# Side chains at the interface of a minibinder and a cytochrome c domain

The target is a cytochrome c domain-containing protein from Bacteroidota.

Target sequence: MSFIVPQEQTKPGPWEVPEKYQNMENPYTDDQSLLKVGKMLYSKHCKSCHGNKGEFDGPKAKQLETWCASFKSEEFQAQSDGVLFYKSFIGRDEMPNYEKKIPDDEDKWAVINFIRTMKQ

Starting minibinder: GSSRRSRRERRLRQLGLELLLDIAEEIEEYKKEGKLTDETRKEFYKDFLEYSQEVTEKEFLDYAESQGGEKRKIAERGIEELRKAQ

The two are predicted to dock like this:
């Protein structure tokens, strides 16, 4: 019998998001031309952990101690655009800060627009 | 408008070039580690087709050369491996 058990992932605690981000509006909500840009940026920066369809099943996901909910879930998608912006690009703990890797706000919103397409 | 769409088309081409080179480098690593199978080759080919819609092979190889080092050769070997998936 193996006495070494793979490390289980833990569900993160509440993610405190500053009020200014909670009220932030996405200026590109209806801009369909950004979806391709968003998908490409997602593929480059997010897919390795979050997976092709946002199910937290990318090849690097098992290396993390922290579990992340599927982007398909109603609970995840109920978050405001500003909350998603903060969590995606400011990050915390094992979710990196992407302000330097994706410095253009239009590109950041393109990623958010793409993630929104994953809703069940 | 139209100038913004042209800028976004250039953005897509640049991202595509970057992702195509990432794929070629990953194929190289898989080959070195003995992980390159018909199944993984098909998965790389699927991604390659998606990212290459806005670029030509010449543009990709020229981009890889501009990145220096062995990048052009890595890109050429990657394309050769992907041809086996067809």
């Amino acid at each position: 019998m193996s006495f070494i058990v793979p490390q289980e992932q833990t569900k993160p605690g509440p993610w405190e998001v500053p009020e200014k981000y909670q009220n932030m509006e996405n200026p590109y909500t209806d801009d369909q031309s950004l979806l391709k840009v968003g998908k490409m940026l997602y593929s480059k920066h997010c897919k390795s952990c979050h997976g092709n369809k946002g199910e937290f099943d990318g090849p690097k996901a098992k290396q993390l101690e922290t579990w992340c909910a599927s982007f398909k879930s109603e609970e995840f998608q109920a978050q405001s655009d500003g909350v998603l912006f903060y969590k995606s690009f400011i990050g915390r703990d094992e979710m990196p800060n992407y302000e330097k890797k994706i410095p253009d706000d239009e590109d950041k919103w393109a990623v958010i627009n793409f993630i929104r397409t994953m809703k069940q | 408008g139209s100038s913004r769409r042209s800028r976004r088309e250039r953005r897509l081409r640049q991202l595509g070039l970057e992702l195509l080179l990432d794929i070629a480098e990953e194929i190289e690593e898989y080959k070195k580690e003995g992980k390159l199978t018909d199944e993984t080759r098909k998965e790389f080919y699927k991604d390659f087709l998606e990212y290459s819609q806005e670029v030509t092979e010449k543009e990709f190889l020229d981009y890889a050369e501009s990145q220096g080092g062995e990048k052009r050769k890595i890109a050429e070997r990657g394309i050769e491996e992907l041809r086996k998936a067809q």

Every structure and outcome here is a computed prediction, and none has been tested in the laboratory.

## Charged side chains on helices 1 and 2

Round 1 makes Glu54Gly in the binder's helix 2, and the substitution is predicted to be tolerated. Neither glutamate nor glycine keeps a steady contact with the target, so there is apparently little to lose. The starting design remains the parent, the best design so far, which only an improvement replaces.

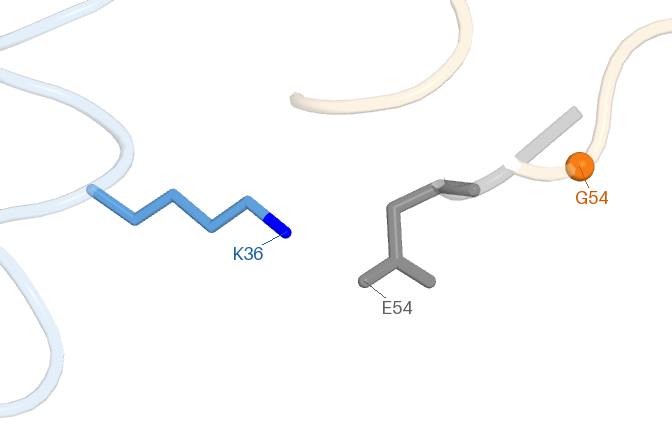
Glu54Gly near target Lys36, with the old side chain in gray, the new one in orange and the target's residues in blue. In every panel, a dashed line is a polar contact in that particular model; the text goes by what most predictions agree on, which may be fewer bonds.

In round 2, Arg11Asn on helix 1 is predicted to be damaging. The arginine forms a salt bridge with target Asp107, which the shorter, neutral asparagine only grazes. Binder Asp47 also loses its bridge to target Lys47, so the cost may not arise at position 11 alone.

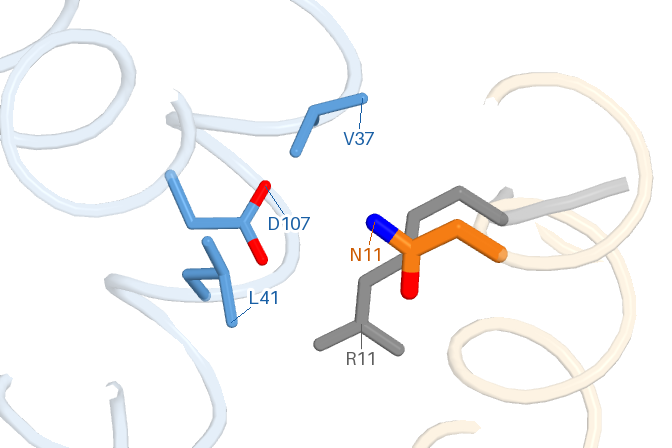
Arg11Asn with target Val37, Leu41 and Asp107.

Round 3 reverses a charge on helix 1 with Glu18Lys, which is predicted to be severely damaging. Glu18 pairs with target Lys44 in the parent, whereas the variant cannot be placed on the target with confidence. Repulsion between the two lysines is plausible, but there are no reliable contacts to confirm it.

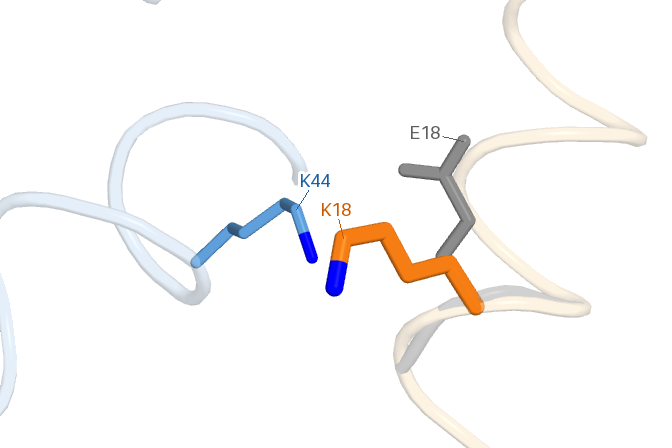
Glu18Lys beside target Lys44, with the variant laid onto the parent's pose.

Glu18Trp, in round 4, is also predicted to be severely damaging. Again, a complex with a salt bridge to target Lys44 gives way to an uncertain pose. Tryptophan is neutral, so repulsion cannot explain both results; the loss of the acidic side chain is a likelier common cause. Glu18 stays.

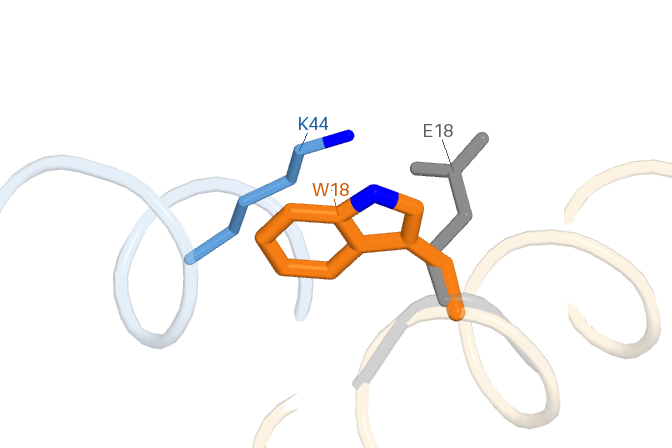
Glu18Trp beside target Lys44.

## Around target Met40

Round 5 tries Leu12Arg on helix 1, a change predicted to be tolerated. Leucine rests against target Lys36 and Val37, and arginine keeps both while reaching Met40. The nonpolar stem of arginine can stand in for a hydrophobic side chain, which may be happening here. With no net gain, the parent keeps Leu12.

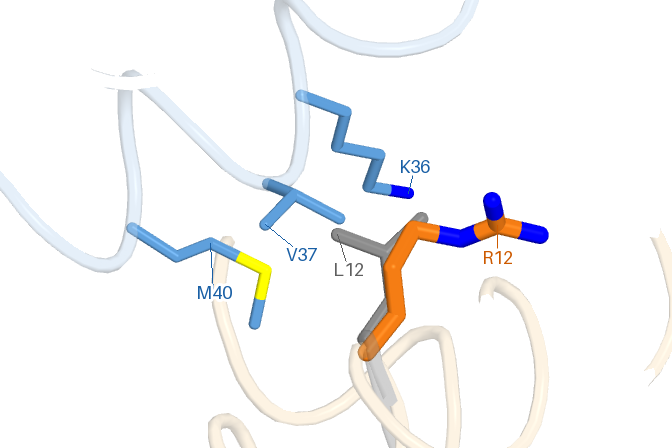
Leu12Arg with target Lys36, Val37 and Met40.

Round 6 returns to helix 2 with Glu54Tyr, which is predicted to be advantageous. Where glutamate has no lasting partner, tyrosine lies against target Met40, whose flexible, sulfur-containing side chain suits aromatic rings. Since removing the charge with glycine makes no real difference, the benefit probably comes from this added packing. The variant becomes the parent.

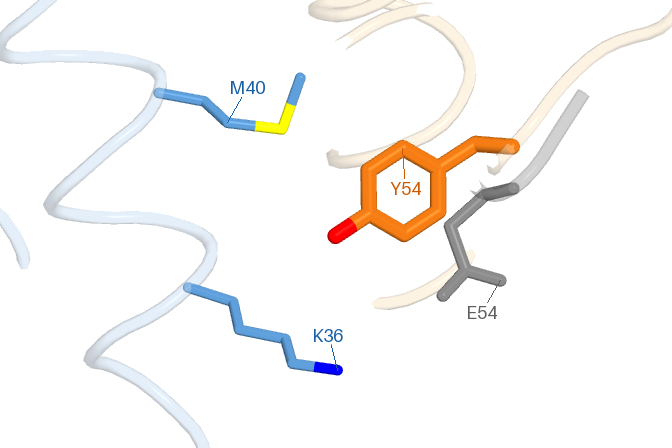
Glu54Tyr with target Lys36 and Met40.

In round 7, the helix 1 substitution Leu19Phe is predicted to be tolerated. Leucine touches target Met40, Ser43 and Lys44, and phenylalanine exchanges Ser43 for Leu41. Nearby contacts shift too: binder Glu50 trades its salt bridge with target Lys39 for a hydrogen bond to Ser43, and target Lys44 gains packing from binder Tyr51 while losing it from Glu18. These changes seem to cancel, and Leu19 is retained.

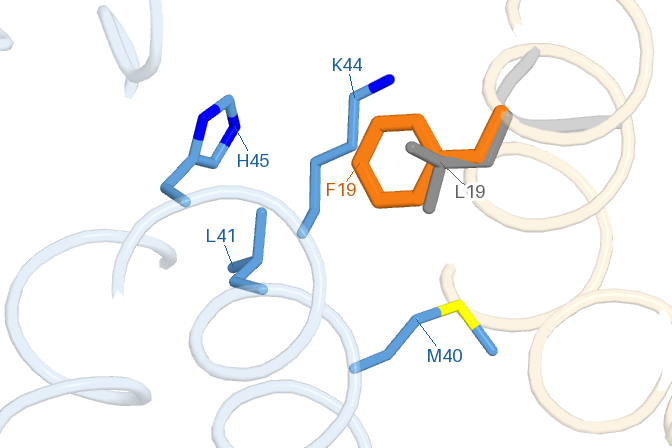
Leu19Phe with target Met40, Leu41, Lys44 and His45, with the old binder laid onto the new pose.

## Helix 1 and the target's acidic patch

Round 8 introduces Arg11Leu, and this is predicted to be advantageous. The salt bridge from position 11 to target Asp107 disappears, and leucine only brushes that residue and Val37. However, binder Arg7 now bridges to Asp107, and binder Leu15 gains contact with target Lys44.

The benefit may therefore be indirect, as no such replacement bridge appears with asparagine. Leucine also favors a helix more than asparagine does, though the two are tried in different parents. The new parent carries Leu11 and Tyr54.

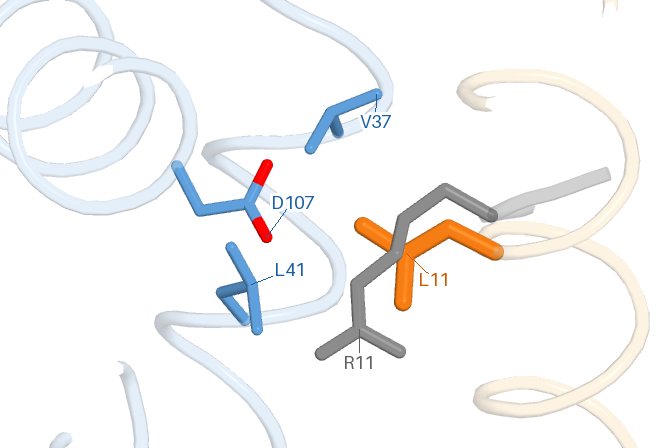
Arg11Leu with target Val37, Leu41 and Asp107.

Near the start of helix 1, round 9's Arg4Tyr is predicted to be tolerated. Arginine forms salt bridges with target Asp104 and Glu106, while tyrosine simply leans on Glu106. Either the packing compensates or these bridges contribute little, as is common for charge pairs exposed to water. Arg4 remains.

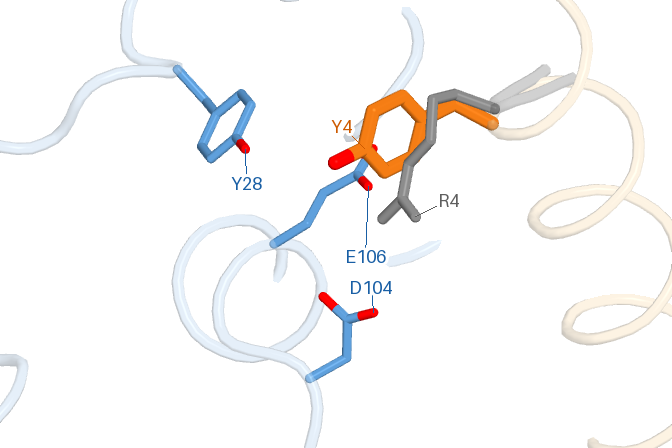
Arg4Tyr with target Tyr28, Asp104 and Glu106.

## The middle of helix 1

Round 10 enlarges a side chain with Leu15Trp, which is predicted to be strongly damaging. Leu15 sits against target Met40, Leu41 and Lys44, and tryptophan keeps these neighbors and adds Val37. Meanwhile, target Lys44 switches its salt bridge from binder Asp22 to Glu18. The ring may be too bulky for the site, and touching more residues need not mean fitting better.

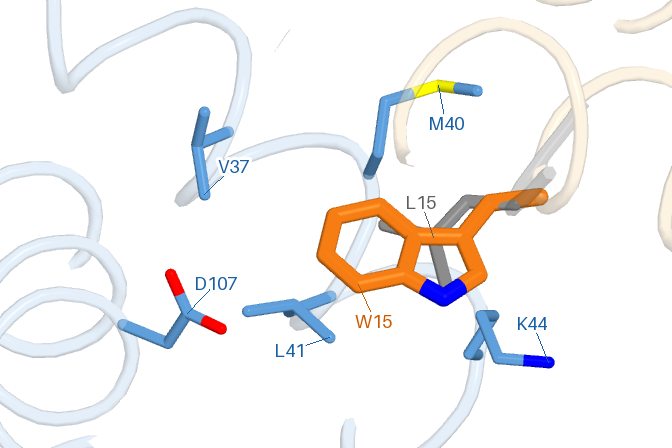
Leu15Trp with target Val37, Met40, Leu41, Lys44 and Asp107.

Round 11 applies Leu12Arg to the current parent, where it is predicted to be damaging. Leucine here contacts target Lys36, Val37 and Met40, but arginine lets go of Lys36. Binder Leu11 gains packing against target Val37, while binder Arg8, Leu15 and Tyr51 lose theirs against target Val37, Lys44 and Ser43, respectively.

Leu12 is kept. The same substitution is tolerated in round 5, before Tyr54 and Leu11 arrive, so a result in one background may not transfer to another.

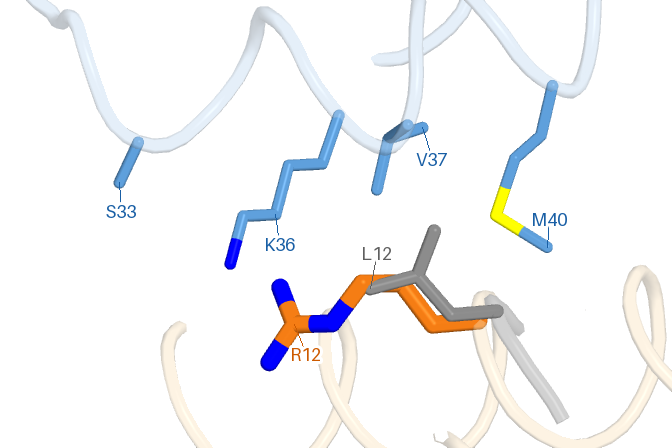
Leu12Arg with target Ser33, Lys36, Val37 and Met40.

Leu15Phe, in round 12, is predicted to be strongly damaging. Phenylalanine holds on to target Met40 and Leu41 but loses leucine's contact with Lys44, and binder Leu12 comes away from Met40. As with tryptophan, target Lys44 pairs with binder Glu18 instead of Asp22. Even this smaller ring seems to disturb the surrounding fit, and the parent is unchanged.

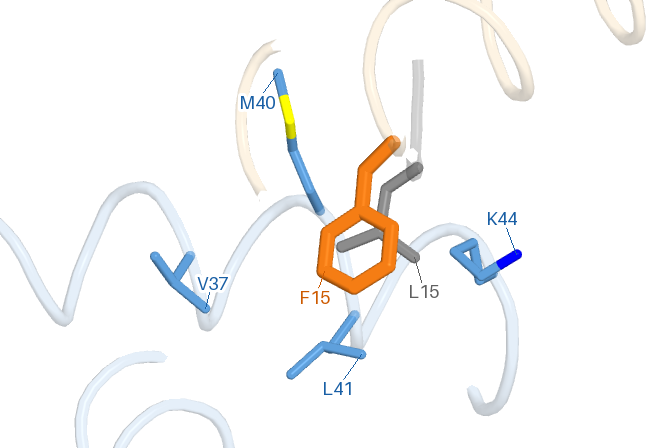
Leu15Phe with target Val37, Met40, Leu41 and Lys44.

## The stripe of binder positions 7, 11 and 15

Round 13 makes Arg7Tyr on helix 1, and the substitution is predicted to be tolerated. Arginine's salt bridges to target Asp104 and Asp107 give way to a hydrogen bond and packing with Asp107. A neutral side chain can apparently serve here if it still engages the acidic patch. The parent keeps Arg7.

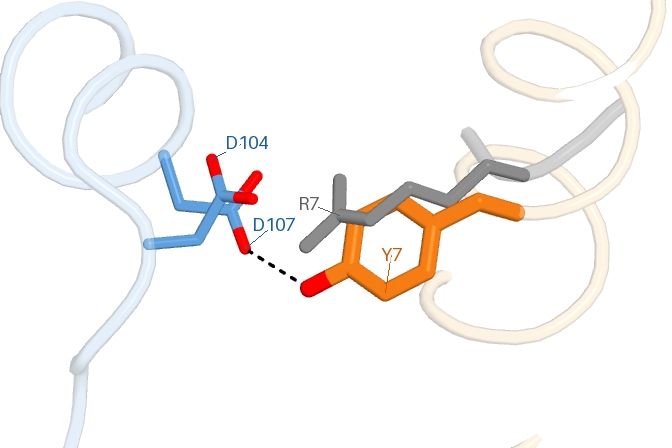
Arg7Tyr with target Asp104 and Asp107.

In round 14, Leu15Tyr is predicted to be strongly damaging. Like phenylalanine, tyrosine contacts target Met40 and Leu41 but drops Lys44. This time the salt bridges do not switch, and tryptophan fares badly even with the Lys44 contact intact, so neither effect explains all three results. A poor fit for large, flat rings is the simplest inference, and Leu15 stays.

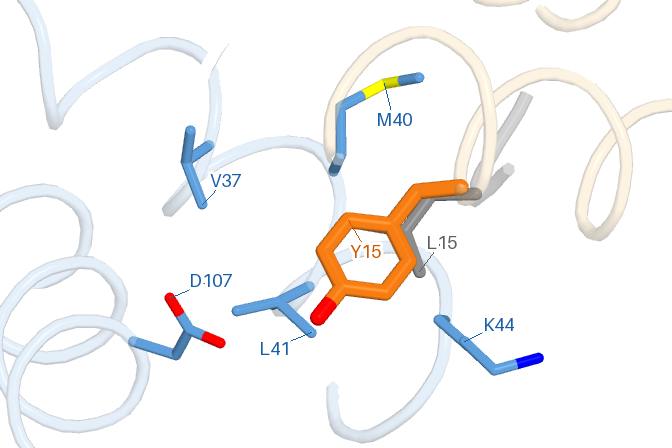
Leu15Tyr with target Val37, Met40, Leu41, Lys44 and Asp107.

Round 15 shortens a side chain with Leu11Val, which is predicted to be tolerated. Both residues make only glancing contact with target Val37 and Asp107. Valine is a poorer helix former, so nonpolar character may matter more here than helix preference or exact shape. Leu11 is carried forward.

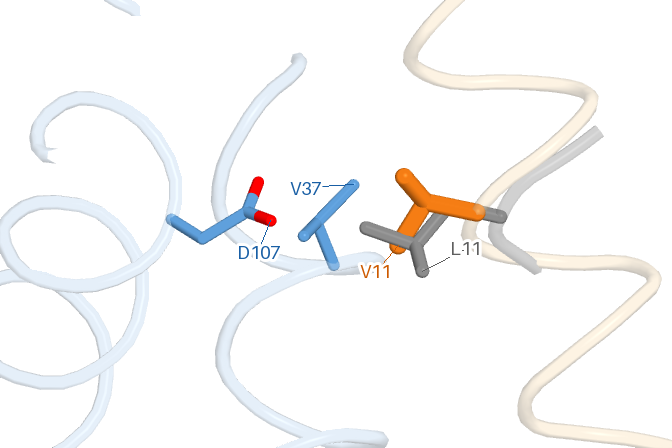
Leu11Val with target Val37 and Asp107.

Arg7Thr, in round 16, is predicted to be damaging. Arginine bridges to target Asp104 and Asp107, whereas threonine holds no stable contact with the target. Because uncharged tyrosine is tolerated, the problem is probably lost reach more than lost charge. Arg7 is retained.

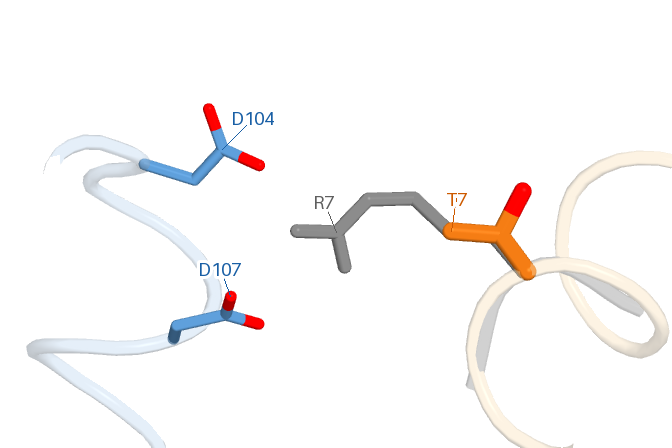
Arg7Thr with target Asp104 and Asp107.

## The whole interface

The best design is the parent from round 8, carrying Glu54Tyr and Arg11Leu, and it is predicted to be far better than the start.

Its sequence: GSSRRSRRERLLRQLGLELLLDIAEEIEEYKKEGKLTDETRKEFYKDFLEYSQYVTEKEFLDYAESQGGEKRKIAERGIEELRKAQ

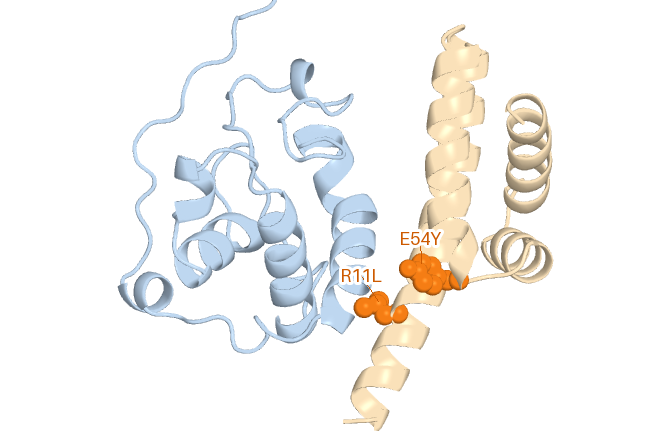
The final complex, with the target in pale blue, the binder in pale orange and the side chains changed by Arg11Leu and Glu54Tyr as orange spheres.

The predictions favor a nonpolar center built around target Met40, which is covered by binder Leu12, Leu15 and Leu19 from helix 1 and Tyr51 and Tyr54 from helix 2. Position 15 strongly prefers leucine to every aromatic tried, while position 19 accepts phenylalanine and position 54 gains from tyrosine. Leucine is the safer choice at position 12, and the lightly engaged position 11 does best with leucine or valine.

Around that center, the modelled charges are complementary. Binder Arg4, Arg7 and Arg8 meet the target's acidic Asp31, Asp104, Glu106 and Asp107, with tyrosine an acceptable alternative at position 4 or 7. Binder Asp22, Asp47 and Glu50 pair with target Lys44, Lys47 and Lys39, respectively. These three acids, like Arg8 and Tyr51, are never varied, so their importance is inferred from contacts alone. Glutamate is favored at position 18, although its salt bridge is absent from the final model.

The predictions argue against aromatic rings at binder position 15, lysine or tryptophan at 18, asparagine at 11, a short side chain such as threonine at 7, and arginine at 12 once Leu11 and Tyr54 are in place.